# Side-chain requirements at a nanobody interface with Gar1

A protein surface that mixes exposed hydrocarbon with polar and charged groups poses a double problem: a binder must cover the first while leaving the second either solvated or hydrogen bonded. The site considered here, formed by strands and loops of the H/ACA RNA-protein complex protein Gar1 from Sulfolobaceae, posed this problem to a nanobody. All structures and changes in binding described below were computed, and none was measured.

Target sequence: MRSTKTIPIGEFESLVLGDKWLIRADSNFDYAKNDPSGLVLLDKNQRRVAKVLDVLGNVSKPYLLAEPMASIPSGKIFLEIPQRKHSRKNRR

Starting nanobody: EVQLVESGGGVVQPGGSLRLSCAASGFIFRLFNMLWYRQAAGIERELIASISDGGIAQYVDSVKGRFTISRDNSENTMYLQMNSLRAEDTGLYYCAAVRFDFRTGEVSAYWGQGTLVTVSS

Predicted structure:
């Protein structure tokens, strides 16, 4: 079974802070319960293109601030969601 | 009132070159990040290049090495130099201007009406 999952998250909106990406989020991802900071963004070919730095904007119009790792993707951007590894946190 | 007016489109043979301009008015140009998009018939508009307010350019892979985005803040104008043109570069080319207000979390965005580029033999 794979340990990662991807969901569509949005599209490139603009450059901000010089060379960072502002991504317009358009998914039903629950930002109130989940902090995507540090997670990886993928293009439509599963190539890693950026890392999430922060969530900006407001509840009705969220944006992701991201550090680019590759060229700007021309279409839909996906969030890589690590699946919970089986852990033994109730031990020792 | 805000205006973005693209110019420089036309018909060119494969391998040829064109230079597009986007003349801006009605806002403080140097504060905006600028972008070029293109749209082929029956396809969603796609981003091709962006240049930040500080002059940092970034491109999508399909145009890297062939297209160069630039800006002249003294003339309130952005440019796109397109070299080694291919049939798949045919489309309507739009400029856009975007600014994110970190205080309010809101985007200001303006769009031009486009200039047509046709690459055909």

Each variant carried one mutation and was compared with the incumbent, the best design up to that point. Residues are numbered sequentially along each chain, without an antibody numbering scheme.

## CDR3 and the neighbouring CDR1 surface

In CDR3 of the binder, F102 lay against target V16, L17 and L56. With F102→I, the nanobody was far less likely to bind, by the model. No reliable arrangement of the complex emerged. Since isoleucine is also hydrophobic, the result suggested that the reach or flat shape of the ring mattered.

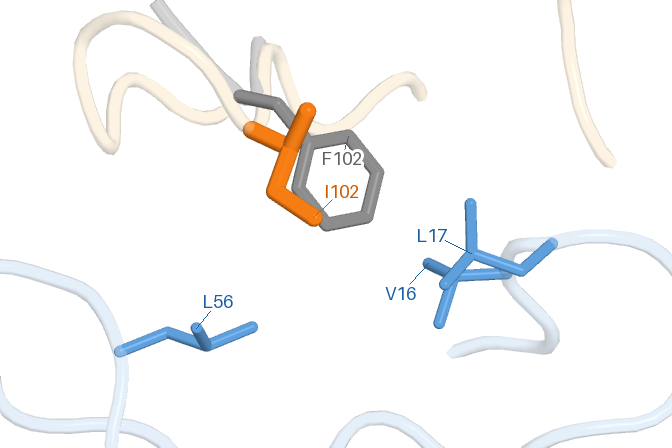
F102→I beside target V16, L17 and L56, with the old side chain gray, the new one orange and target residues blue. The close-ups each come from a single predicted structure, whose polar contacts are dashed; only those that persist from model to model count as bonds in the text.

V107→P replaced a CDR3 valine that touched target E13 and Y63. Predicted affinity was essentially unchanged, and the incumbent was retained. The nanobody sat differently on the target, with the proline making no persistent contact, so the tie said little about how proline would fit the original arrangement.

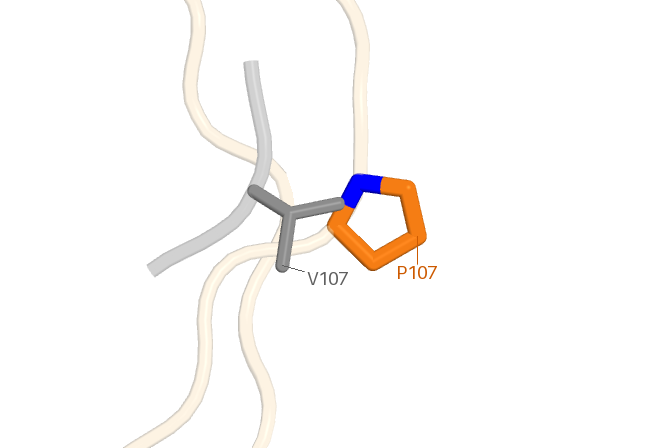
V107→P, with the old binder superposed on the new pose and no target residue near enough to draw.

Binder L35, in CDR1, rested on target F12. The mutation L35→Y was predicted to weaken binding greatly. The model could not place this variant with confidence; the rigid phenol may have been too bulky for the space beside F12.

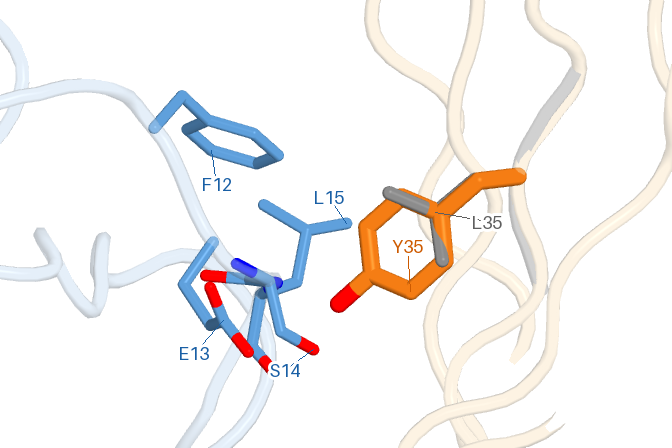
L35Y position, showing L35→Y superposed on the earlier pose near target F12, E13, S14 and L15.

F102→A reduced the binder ring that covered target V16, L17 and L56 to a methyl group. The modelled interface deteriorated severely, and no dependable pose remained. Alanine presumably left this hydrophobic patch uncovered.

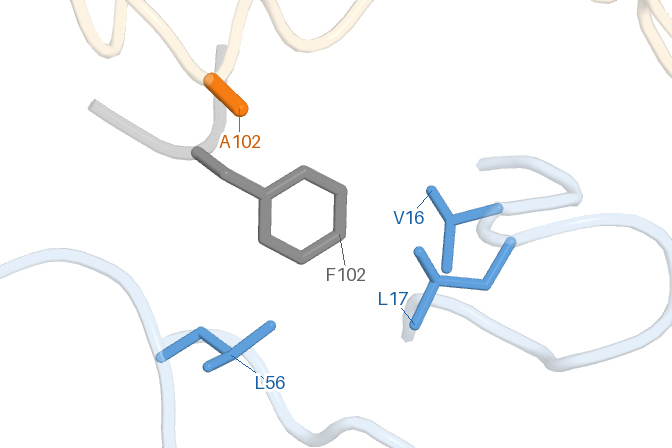
F102→A superposed on the earlier pose, with target V16, L17 and L56.

V98→D put a carboxylate in place of a CDR3 valine that touched target S14. This variant was predicted to bind more tightly and became the incumbent. D98 formed a hydrogen bond to S14, although it lay near the like charge of target E13. Elsewhere, binder N33 lost its hydrogen bond to the target L15 backbone, and binder L35 and S52 ceased to pack against target F12 and G18, respectively. Giving the serine hydroxyl a polar partner may have outweighed these costs.

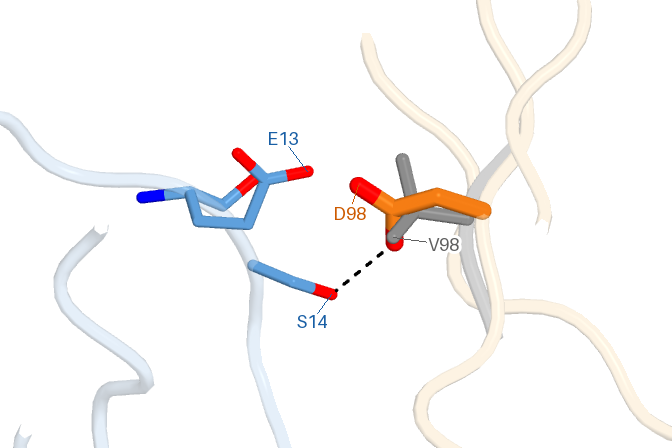
V98→D beside target E13 and S14.

In this background, binder G105 only grazed target G57, K61 and Y63. Predicted affinity was much lower after G105→P, and the complex had no well-defined geometry. Such marginal contacts hardly explained the loss. More plausibly, CDR3 needed a backbone conformation or a close approach that glycine allowed and proline did not.

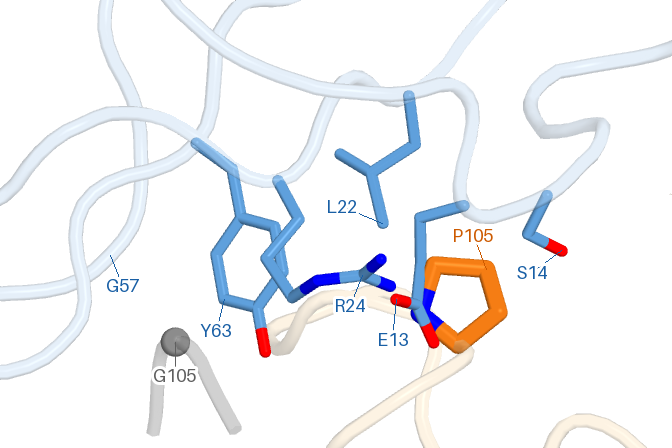
G105→P superposed on the earlier pose, with target E13, S14, L22, R24, G57 and Y63.

F102→V substituted a short, branched side chain for the binder ring on target V16, L17 and L56. The variant was predicted to bind more weakly. Valine kept no steady contact with the target, consistent with a patch that lay beyond its reach.

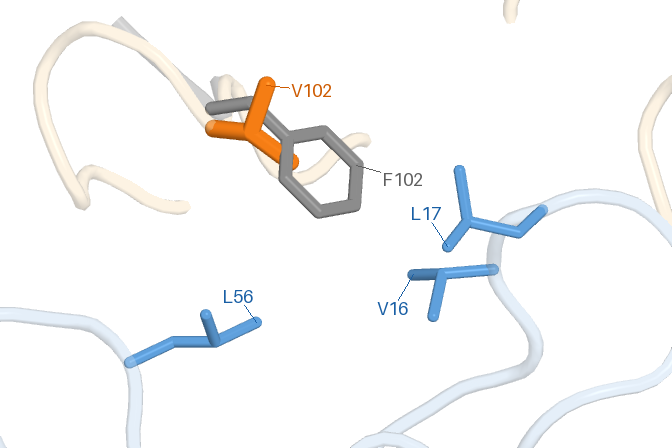
F102→V with target V16, L17 and L56.

## CDR2 along target L15 and the adjoining loop

Binder Q58 packed against target L15 and I72 while hydrogen bonding to W21 and the backbone of D19. With Q58→M, the modelled interface deteriorated sharply. Methionine found no lasting contact, and packing was also lost between binder I56 and target G18 and between binder V107 and target E13. A thioether offers similar length but cannot reproduce an amide's hydrogen bonds, which probably helped to position the nanobody.

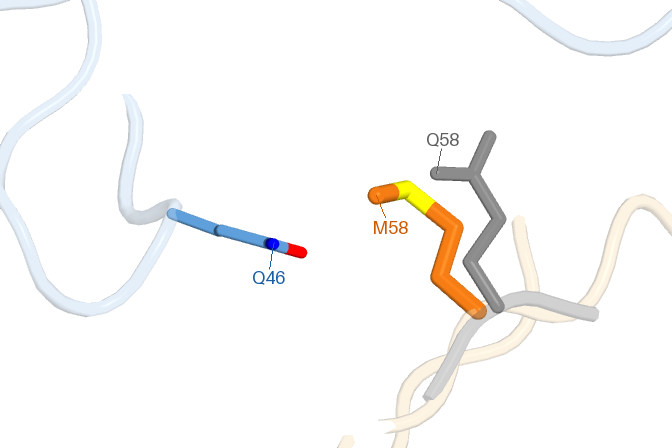
Q58→M near target Q46, with the old binder superposed on the new pose.

S50→D introduced a charge where a small binder serine met target L15. By the model, binding became far less likely, and no trustworthy pose was obtained. Burying a carboxylate against leucine would strip away its water with little compensation, a likely difference from position 98, where aspartate had a hydroxyl partner.

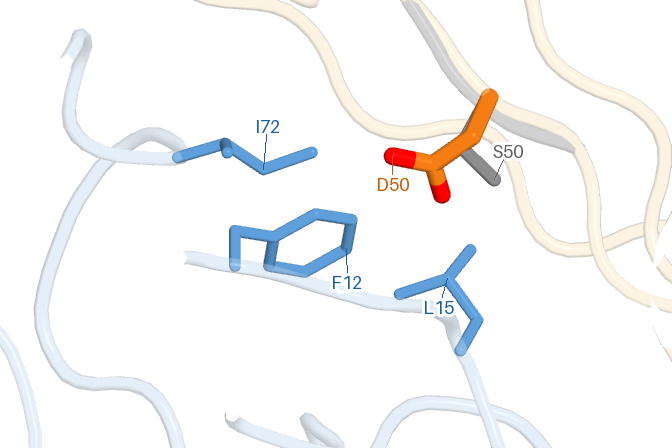
S50→D superposed on the earlier pose, with target F12, L15 and I72.

Binder I56 lay on the target loop at G18 and D19. I56→F was predicted to weaken binding. Despite its size, the ring only brushed target L15 and G18, suggesting that the branched aliphatic side chain fitted this loop better.

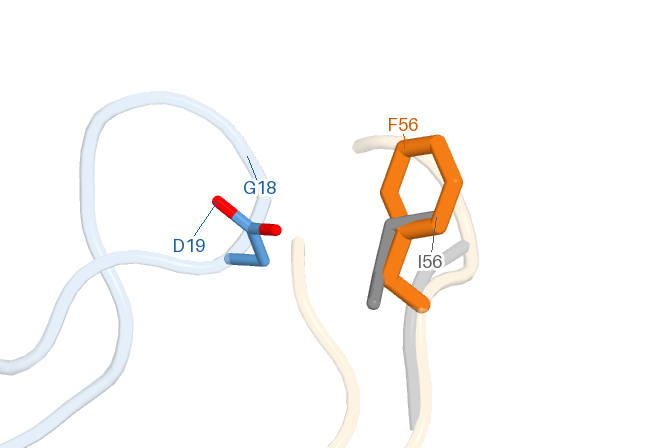
I56→F beside target G18 and D19.

## CDR1 against the target strand from F12 to L15

Binder N33 hydrogen bonded to target S14 and touched L15. N33→Q, which kept the amide but added a methylene, gave much lower predicted affinity. The variant could not be placed reliably, perhaps because the longer side chain carried the amide past its partner.

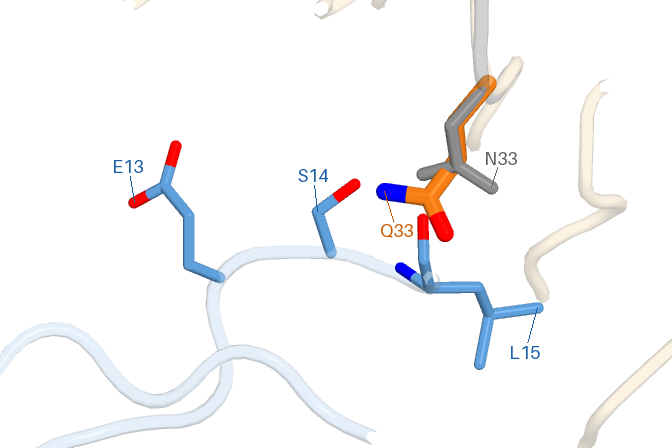
N33→Q superposed on the earlier pose, with target E13, S14 and L15.

L35→R altered a binder leucine that by then made only glancing contact with target F12 and E13. The modelled interface deteriorated. Arginine formed a hydrogen bond to the E13 backbone, and binder D98 no longer lay close to that glutamate's charge, but binder N33 lost its packing on target L15. As with tyrosine, extra bulk may have disturbed the local fit, here offsetting apparently useful polar changes.

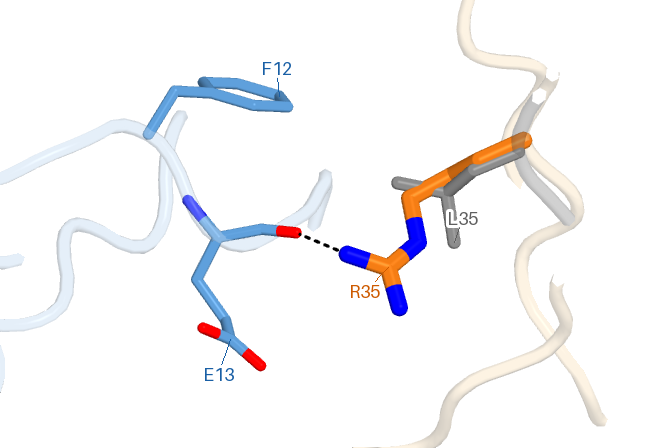
L35→R beside target F12 and E13.

N33→G removed the binder side chain that engaged target S14 and L15. The nanobody was predicted to bind far more weakly and had no convincing pose. Loss of both the hydrogen bond and the packing was a likely cause, possibly compounded by a more flexible backbone.

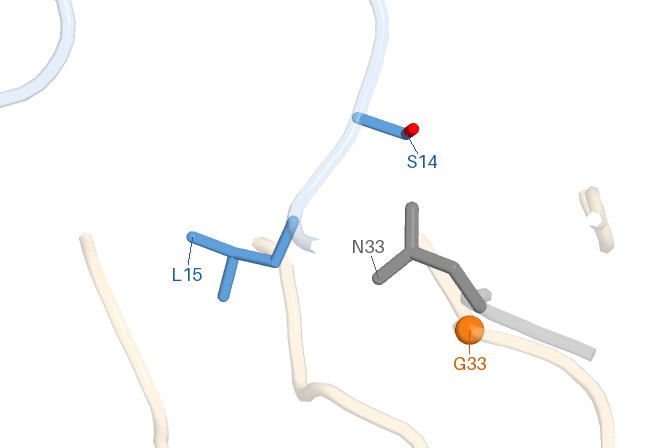
N33→G with target S14 and L15.

## The CDR3 rings around target L56

Binder F100 contacted target L22, L56 and Y63. After F100→I, predicted affinity was far lower. The geometry of the complex was uncertain, but a side chain branched close to the backbone probably could not span the leucines and tyrosine as the ring had.

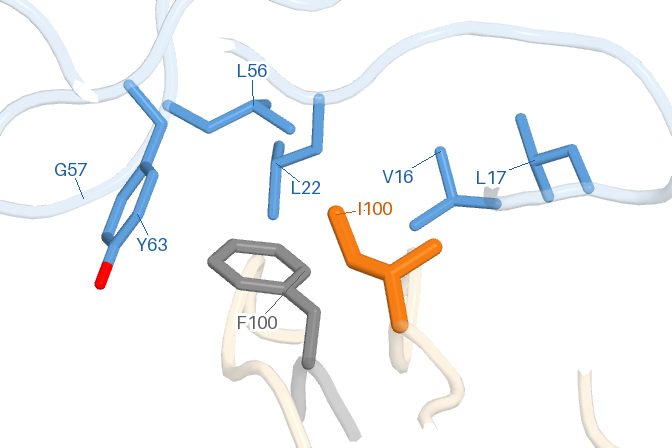
F100→I among target V16, L17, L22, L56, G57 and Y63.

F102→L offered target V16, L17 and L56 an aliphatic side chain that branches at the same carbon as phenylalanine. The mutation was predicted to weaken binding severely. Leucine reached only L17. Binder N33 regained its hydrogen bond to the target L15 backbone and binder F100 gained contact with target V16, but binder I56, Q58 and V107 lost packing on target G18, L15 and E13, respectively. Incomplete coverage of the patch appeared to unsettle distant parts of the interface.

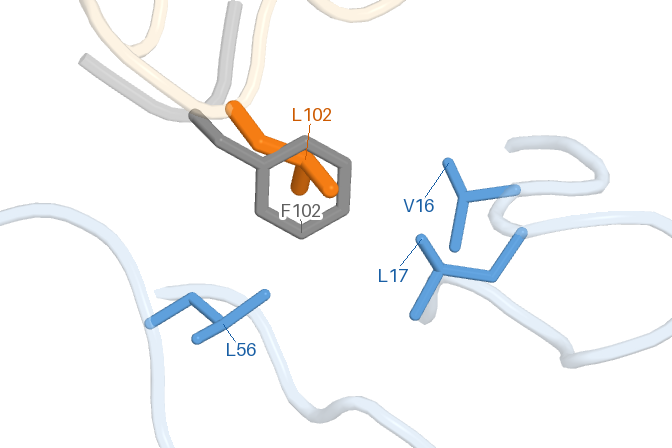
F102→L with target V16, L17 and L56.

## Contacts along the target from E13 to G18

Binder G54, in CDR2, had no persistent target contact. With G54→V the modelled interface improved, and the mutation was carried forward alongside D98. Valine packed against target G18, and binder S52 recovered its own contact there. Glycine leaves the target backbone exposed, so a compact hydrophobic group could plausibly settle against it.

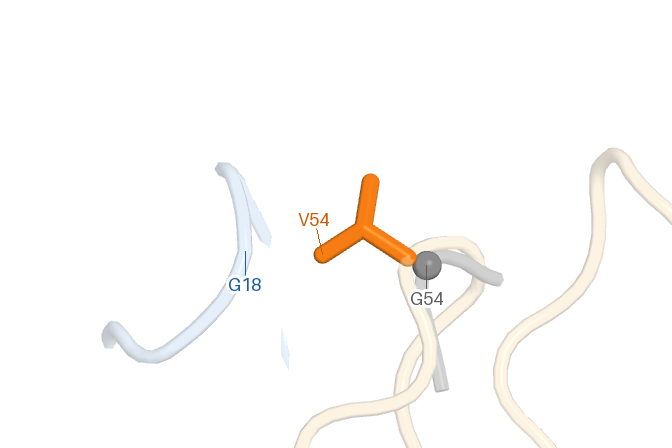
G54→V beside target G18.

V107→L lengthened the CDR3 side chain that touched target E13 and Y63. Predicted affinity was higher, and this variant became the incumbent. Leucine packed on E13 but no longer on Y63, so the contacts alone did not explain the gain.

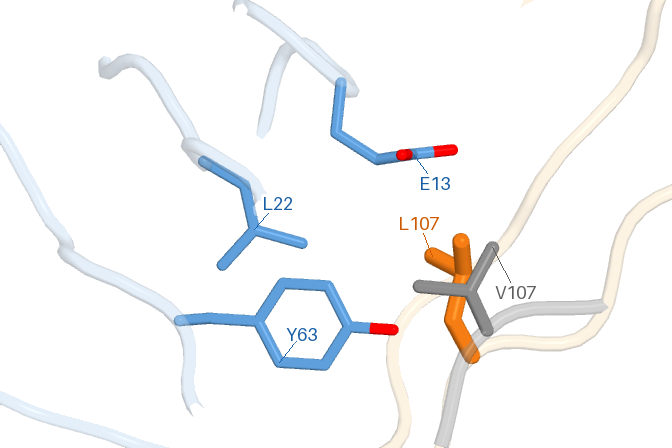
V107→L with target E13, L22 and Y63.

N33→L exchanged the binder amide that bonded to target S14 and touched L15 for a hydrocarbon of similar shape. The variant was predicted to bind much more weakly. Leucine touched both residues without the hydrogen bond. Binder F100 gained contact with target V16, but binder S50 and S52 lost their packing on target L15, as did binder V54 on target G18. Together with the glutamine and glycine variants, this implied that position 33 needed both polarity and a particular length.

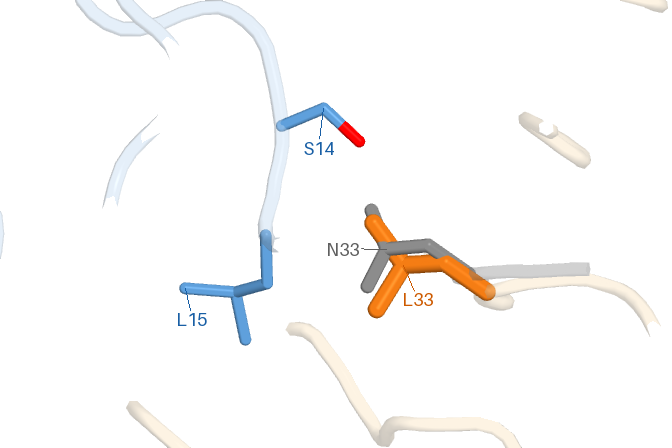
N33→L beside target S14 and L15.

## The interface as a whole

The best design combined V98→D, G54→V and V107→L. It was predicted to bind far more tightly than the starting nanobody, and its interface was modelled with confidence.

Final nanobody: EVQLVESGGGVVQPGGSLRLSCAASGFIFRLFNMLWYRQAAGIERELIASISDVGIAQYVDSVKGRFTISRDNSENTMYLQMNSLRAEDTGLYYCAADRFDFRTGELSAYWGQGTLVTVSS

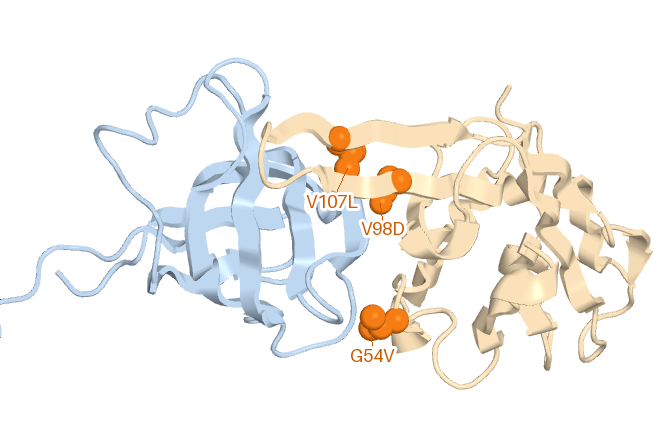
The final complex, with the target pale blue, the binder pale orange and side chains that differ from the start shown as orange spheres.

The predictions favored phenylalanine at binder positions 100 and 102, covering the hydrophobic surface around target L56. They also favored precisely placed polar groups: binder N33 and D98 directed at target S14, and binder Q58 at target W21 and the D19 backbone. Aliphatic side chains suited the surroundings, with binder V54 and I56 on the target loop at G18 and binder L107 against target E13. Binder L47, Y59, V60, D61 and K64 contacted the target around F12, S71 and I72, but were not varied, so their preferences remained unknown.

The model disfavored smaller aliphatic replacements for either CDR3 ring, loss of the amide at 33 or 58, and a longer amide at 33. It likewise penalized aspartate at 50, bulkier residues at 35 or 56, and proline at 105. Overall, it favored added hydrocarbon where there appeared to be room for it, provided that the hydrogen-bonding side chains were kept.